Interviewer: This site on human Atherin is mostly helical, and it mixes acidic side chains with aromatic and aliphatic ones. How can a nanobody satisfy the charges while covering the greasy parts?

The target: SPVEWTVMDVVEYFTEAGFPEQATAFQEQEIDGKSLLLMQRTDVLTGLSIRLGPALKIYEHHIKVLQQG

The starting nanobody, numbered sequentially along the chain: QVQLVETGGGLVQAGGSLRLSCAASGRDFEFLRIAWFRQAPGTEREFVALIRLFGRTEYADSVKGRFVISRDNDKNMAYLQMNSLKSEDTAIYYCGARSLGGSRPGDPDDIAEYWGQGTQVTVSS

The two are predicted to dock like this:
């Protein structure tokens, strides 16, 4: 379960998922697992200062899925 | 709360092949990093191979090109295909796992928090 992930666990997850450049945005915003599970779509698309294409993939393929369990 | 069970060990001739299986029970297999370690009598347990969440692998130099680690998340299984076996490969092989979100002190060698009971592999000449 992502609820116990640290910020560095979140970074490692997205780095392994193929988003090493975007993973640093999660570190910069101190997004841990609990924060990740609370993020809304707009937080990802506009709140992390990452490009739209990767942001959509990160939200739809990872964050949304992790939030559903 | 992950339980690991190794199978597939046995006696094999040098130059032969063997496939080990690691069955995991419990939840969240997709968030486990799975590794194989081995221990021969009178030695310390040594790293053999690691497979990460999305399939990237790492191998000890002594097994590169001969062993292949893989995973099947649908079956909660990891595998170690061992080819071109040598007498030096004789050992008890352990499947280990570490969950993402577990304790991680920053030492990359701390890669398992759950262990199986091990399976014996014996390579005869």
């Amino acid at each position: 379960s992502p609820v116990e992930w640290t910020v560095m666990d979140v970074v490692e997850y997205f780095t392994e998922a193929g988003f090493p450049e975007q993973a640093t945005a999660f570190q910069e915003q101190e997004i841990d697992g609990k924060s990740l599970l609370l993020m809304q779509r707009t937080d990802v698309l506009t709140g992390l200062s990452i490009r739209l294409g990767p942001a959509l993939k990160i939200y739809e393929h990872h964050i949304k899925v992790l939030q559903q369990g | 709360q992950v339980q690991l069970v190794e199978t597939g060990g046995g006696l094999v001739q040098a130059g032969g092949s063997l496939r080990l299986s690691c069955a995991a029970s419990g939840r969240d297999f997709e968030f486990l990093r799975i590794a194989w370690f081995r221990q021969a009598p009178g030695t310390e347990r040594e790293f053999v191979a690691l497979i990460r969440l999305f399939g990237r692998t790492e191998y000890a130099d002594s097994v590169k090109g001969r062993f292949v680690i893989s995973r099947d998340n649908d079956k909660n299984m990891a595998y170690l295909q061992m080819n071109s076996l040598k007498s030096e490969d004789t050992a008890i092989y352990y499947c280990g796992a570490r969950s993402l979100g577990g304790s991680r002190p920053g030492d990359p060698d701390d890669i398992a928090e759950y262990w199986g009971q091990g399976t014996q592999v014996t390579v005869s000449s």

Designer: Every structure here, and every gain, loss or tie, is computed rather than measured. At the start, the binder's Arg33 and Arg52 form salt bridges with the target's Glu12 and Glu16. Its Phe31, Leu53, Phe54 and Leu100 all lie against the target's Tyr13.

Interviewer: Compare the L100F mutant with the start. Which is predicted to bind more tightly?

Designer: The start. In CDR3, Leu100 rests on the target's Trp5, Asp9 and Tyr13, and its backbone hydrogen-bonds to Trp5. Phenylalanine keeps that packing and reaches Glu12 but loses the hydrogen bond, perhaps because the ring displaces the backbone.

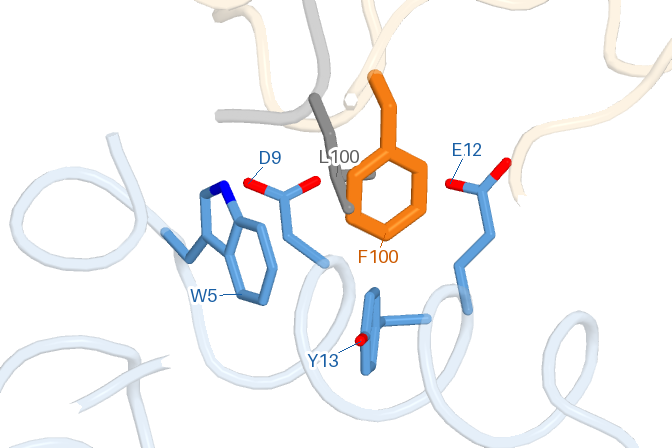
L100F beside the target's Trp5, Asp9, Glu12 and Tyr13, with the old side chain gray, the new one orange and target residues blue. Dashes in these pictures mark polar contacts in a single prediction; the text counts only contacts that most of the models share.

Interviewer: If I introduce D28Y/F54D/L100V, does predicted binding go down?

Designer: Yes, sharply, and no reliable pose emerges. In CDR1, Asp28 hydrogen-bonded to the backbone of the target's Ser1. In CDR2, Phe54 covered the target's Tyr13, Glu16, Ala17 and His62. Aspartate there could repel Glu16, and valine shortens position 100, but the blame can't be divided.

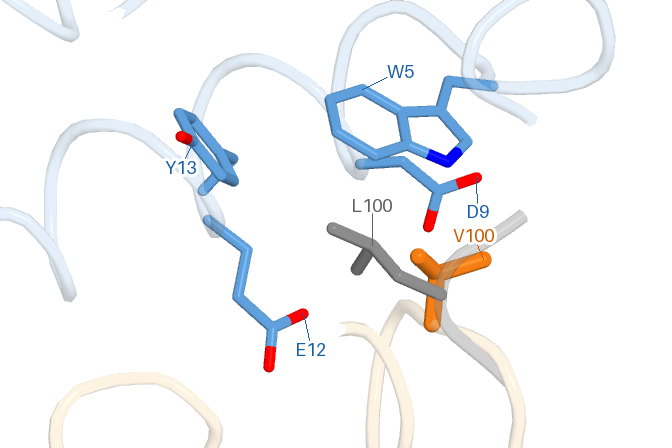
L100V laid onto the earlier pose, near target Trp5, Asp9 and Tyr13.

Interviewer: How does F54W change the expected affinity?

Designer: It probably lowers it, and the pose becomes uncertain. Tryptophan is still aromatic, so I suspect its larger ring fits poorly among the target's Tyr13, Ala17 and His62.

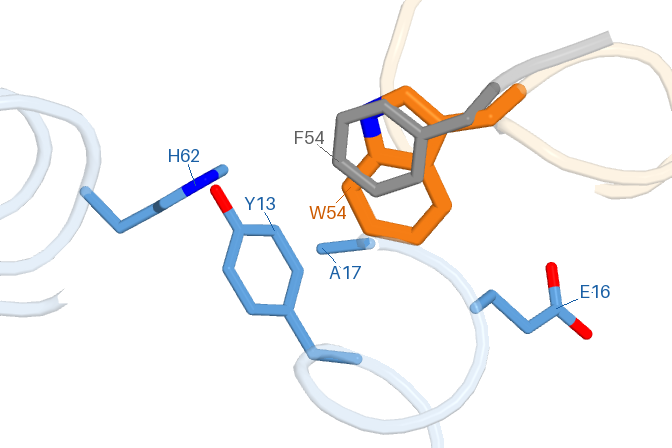
F54W with target Tyr13, Glu16, Ala17 and His62.

Interviewer: What does R52S/F54L do to the modelled strength of the complex?

Designer: It weakens it greatly, leaving no dependable pose. Serine can't make Arg52's salt bridges to the target's Glu12 and Glu16, and leucine lacks Phe54's flat face. Either loss could matter.

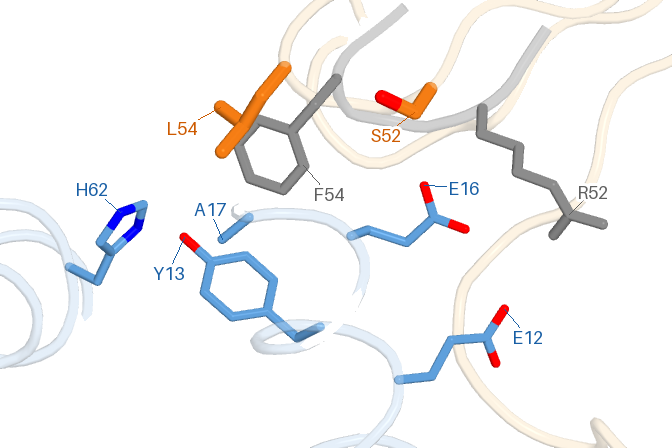
R52S/F54L with target Glu12, Tyr13, Glu16 and His62.

Interviewer: Is predicted binding impaired by F54Y/R104L?

Designer: Yes, severely, with no settled pose. Tyrosine adds a hydroxyl that may be hard to accommodate in Phe54's spot. Arg104, in CDR3, has no steady contact here, but replacing it removes a positive charge from a binder facing an acidic site.

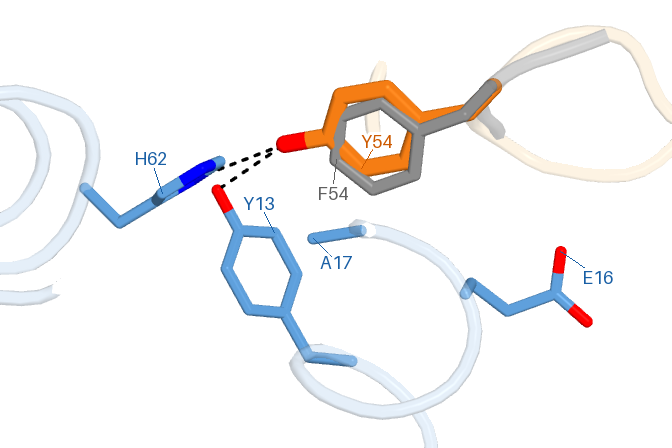
F54Y with target Tyr13, Glu16, Ala17 and His62.

Interviewer: Which should bind more tightly, F31V/L100M/R104Y or the start?

Designer: The start, by a wide predicted margin. The mutant can't be placed reliably. Phe31, in CDR1, spans the target's Trp5, Tyr13 and Leu66, and valine probably covers less of that hydrophobic patch. The swaps at 100 and 104 may contribute too.

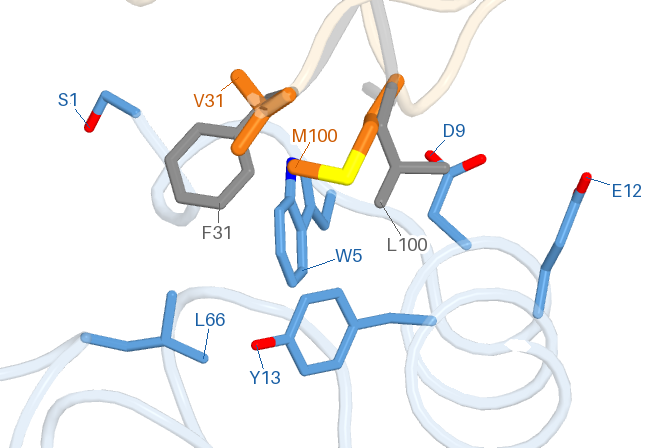
F31V/L100M laid onto the earlier pose, near target Trp5, Tyr13 and Leu66.

Interviewer: If I introduce E58K/D109E/I111N, does computed binding drop?

Designer: No, it holds about steady. These positions, the first in CDR2 and the others in CDR3, make no lasting target contact before or after. Even with a charge reversal there is no clear gain, so we keep the start.

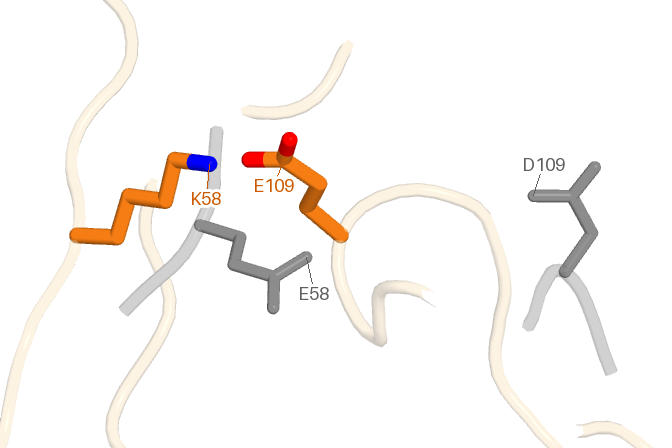
E58K/D109E, with no target residue close enough to draw.

Interviewer: How does L53M/I111F change predicted affinity?

Designer: It probably raises it, making this the best design so far. In CDR2, Leu53 lies against the target's Tyr13 and makes a backbone hydrogen bond to Glu16. Methionine keeps both and also packs against Glu16, plausibly because it is longer and more flexible. Position 111 stays out of contact, though it may share the credit.

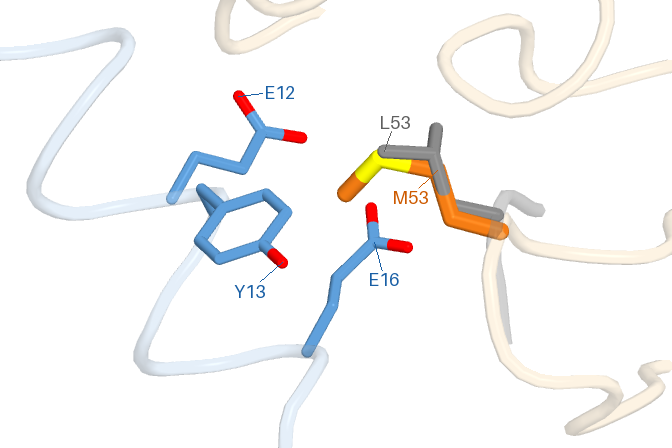
L53M with target Glu12, Tyr13 and Glu16.

Interviewer: What does adding S99G do to the complex?

Designer: It is predicted to strengthen it, so the swap is carried forward. Neither residue steadily touches the target, so contacts don't explain the gain. Glycine may let the CDR3 backbone settle more comfortably beside Leu100.

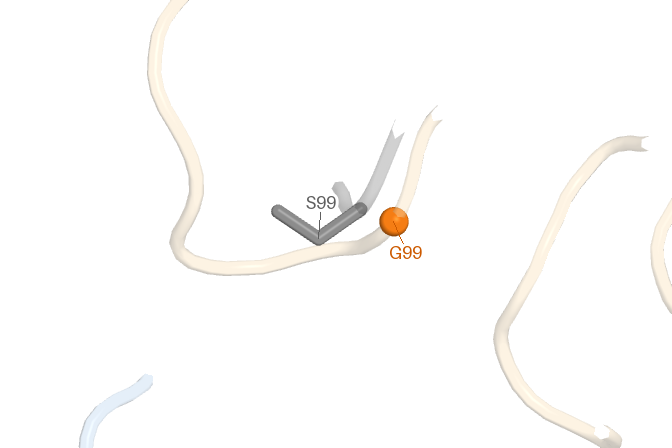
S99G, with no target residue in drawing range.

Interviewer: Is modelled binding impaired by G102S?

Designer: No, it's roughly preserved. This CDR3 position has no steady contact either way and seems to have room for a small side chain. We keep the glycine.

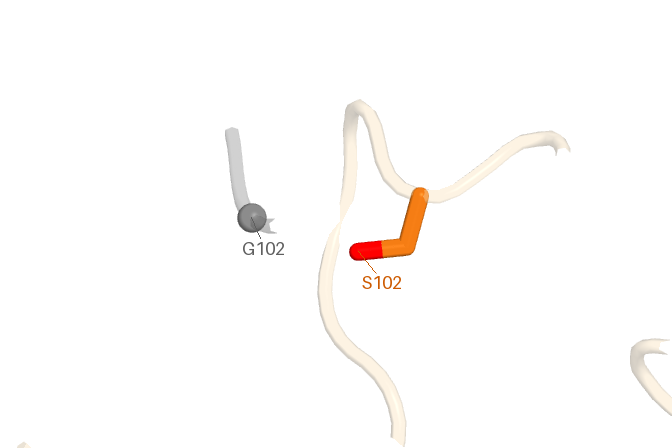
G102S, with the old binder laid onto the new pose and no target residue close enough to draw.

Interviewer: Compare R33G/F54I/G101T with the best design so far. Which is expected to bind more tightly?

Designer: The best design so far, by a long way. The mutant has no trustworthy pose. It gives up Phe54's ring and, in CDR1, Arg33's salt bridges to the target's Glu12 and Glu16. Threonine might also strain CDR3 where Gly101's backbone hydrogen-bonds to the target's Asp9.

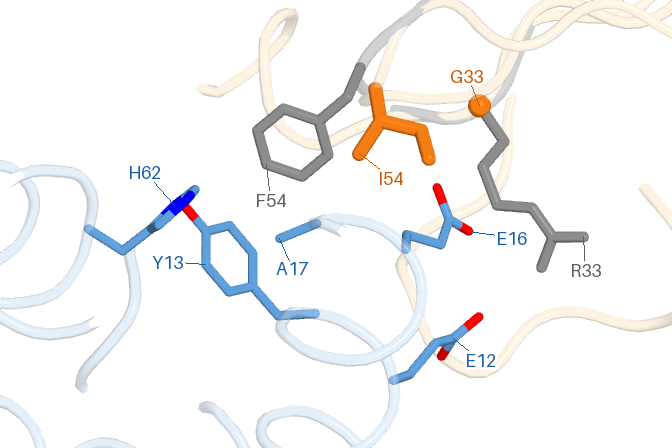
R33G/F54I laid onto the earlier pose, near target Glu12, Tyr13, Glu16 and His62.

Interviewer: If I introduce R52S alone, does predicted binding go down?

Designer: Yes, it drops. In this design Arg52 both leans on the target's Glu16 and forms a salt bridge with it. Serine still touches Glu16 but can't pair with its charge, which likely accounts for the loss.

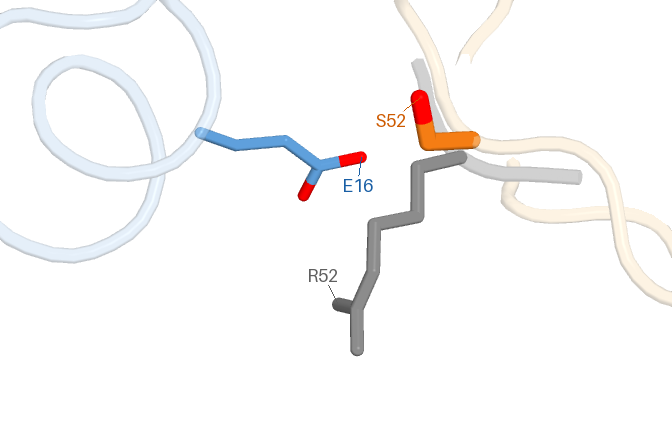
R52S with target Glu16.

Interviewer: How does M53R/F54Y change the computed affinity?

Designer: It lowers it greatly, and the pose is unresolved. Arginine might seem suited to the target's Glu16, but Met53 also covers Tyr13, where a charge could be costly. Tyrosine at 54 is again a suspect, and again isn't tested alone.

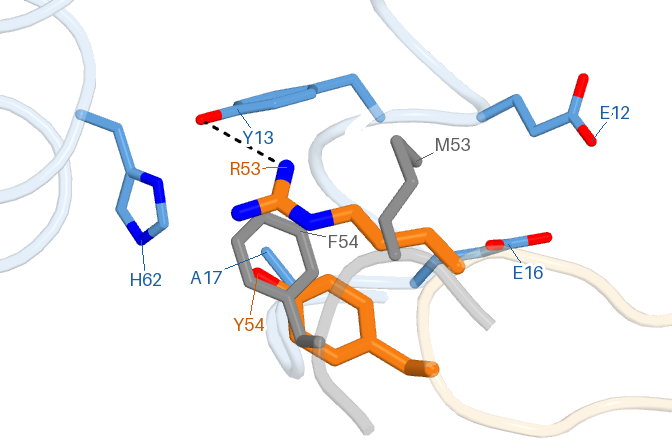
M53R/F54Y with target Glu12, Tyr13, Glu16 and His62.

Interviewer: What does R52E/L100P/G101L do to the predicted complex?

Designer: It weakens it drastically, with no credible pose. Glutamate puts a like charge where Arg52 paired with the target's Glu16. Proline and leucine could distort the stretch of CDR3 that meets the target's Trp5 and Asp9. No single swap can be singled out.

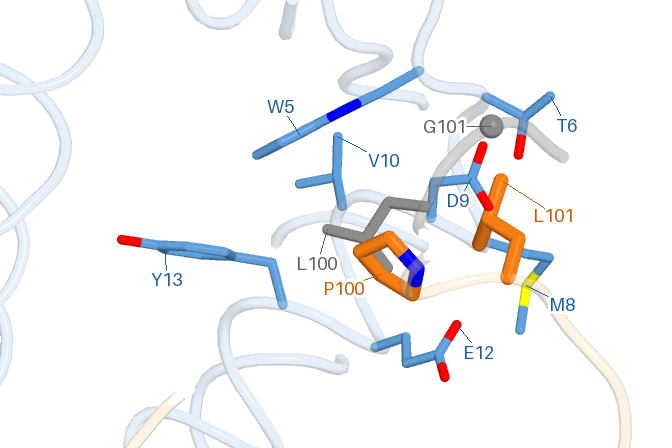
L100P/G101L laid onto the earlier pose, near target Trp5, Asp9, Glu12 and Tyr13.

Interviewer: Is expected binding impaired by F54I/L100F?

Designer: Yes, heavily, and the binder's placement is unclear. Both original residues press on the target's Tyr13. Exchanging which one is aromatic keeps them hydrophobic, so shape seems to matter as well.

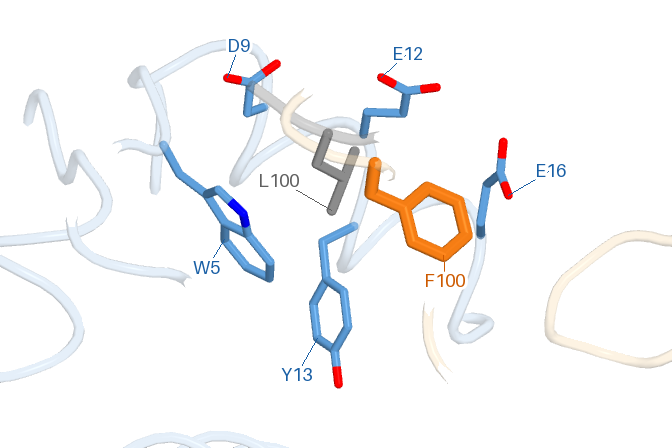
L100F with target Trp5, Asp9, Glu12, Tyr13 and Glu16.

Interviewer: Which is predicted to bind more tightly, R98Q/P105R/D107S or the best design so far?

Designer: The mutant, which takes over as the best design so far. None of these CDR3 positions steadily contacts the target, before or after. Yet the binder's Arg104 gains a salt bridge to the target's Asp9, and Gly101 gains a backbone hydrogen bond to Glu12, while Arg33 stops packing against Glu16. I infer that the loop rearranges, perhaps helped by losing a proline and becoming more positive, but the credit belongs to the set.

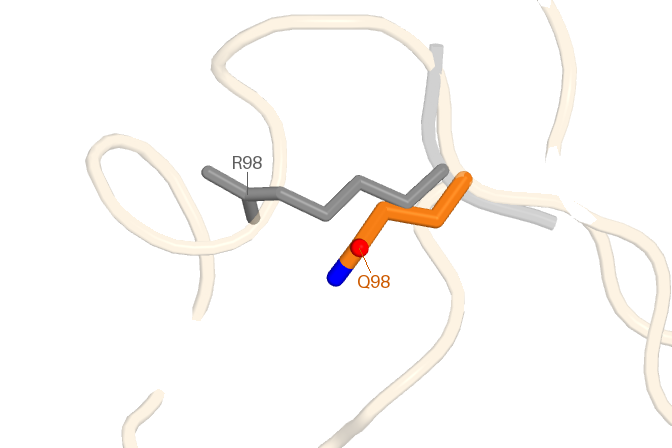
R98Q, with no target residue near enough to draw.

Interviewer: If I then introduce L100S, does modelled binding fall?

Designer: Yes, steeply, and no convincing pose remains. Leu100 now nestles against the target's Trp5, Asp9, Glu12 and Tyr13. Serine is probably too small and polar to fill that space. Since phenylalanine also fared worse, a medium-sized hydrophobic side chain looks best suited.

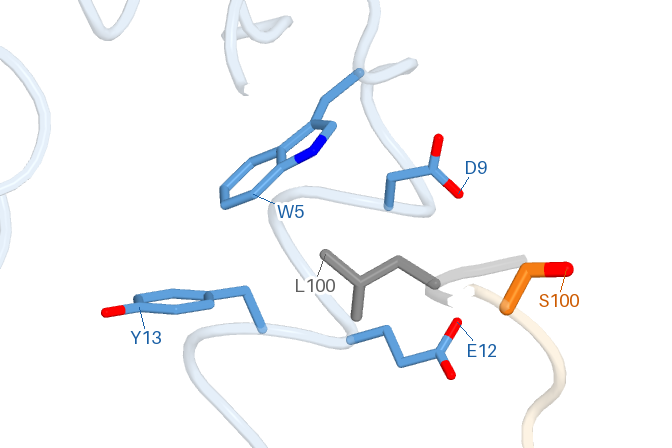
L100S laid onto the earlier pose, near target Trp5, Asp9, Glu12 and Tyr13.

Interviewer: How does R104F change predicted affinity?

Designer: It probably lowers it. Arg104 now lies against the target's Met8 and forms salt bridges with Asp9 and Glu12, whereas phenylalanine makes no lasting contact. The binder also loses Gly101's hydrogen bond to Asp9 and Arg33's packing on Glu12, suggesting that Arg104 helps hold its neighbors in place.

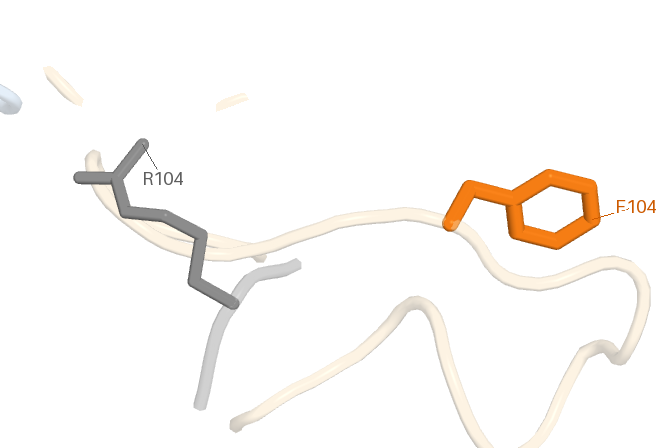
R104F, with the old binder laid onto the new pose and no target residue close enough to draw.

Interviewer: Which design comes out best overall?

Designer: The one carrying L53M/R98Q/S99G/P105R/D107S/I111F. It is predicted to bind far better than the start, with a confidently modelled interface.

Its sequence: QVQLVETGGGLVQAGGSLRLSCAASGRDFEFLRIAWFRQAPGTEREFVALIRMFGRTEYADSVKGRFVISRDNDKNMAYLQMNSLKSEDTAIYYCGAQGLGGSRRGSPDDFAEYWGQGTQVTVSS

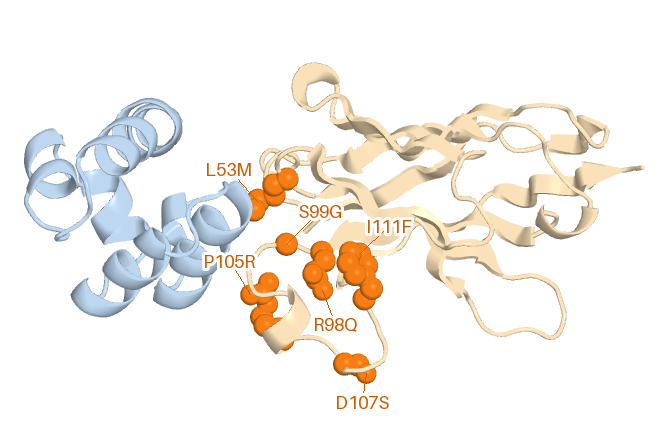
The final complex, with the target pale blue, the binder pale orange and side chains that differ from the start as orange spheres.

Interviewer: So what does this target want from a binder?

Designer: The predictions favor arginines at binder positions 33, 52 and 104, facing the target's Asp9, Glu12 and Glu16. Around the target's Tyr13 they favor well-fitted hydrophobic residues: Phe31, Met53, Phe54 and Leu100. Asp28 and Gly101 supply hydrogen bonds, though neither is tested alone. Residues outside the contact surface matter too, with glycine favored at 99, possibly through the shape of CDR3.

The predictions argue against removing the charge at 52 or 104, putting a ring or a small polar residue at 100, and replacing Phe54. Every mutant altered at 54 fares worse, although only tryptophan is tried by itself.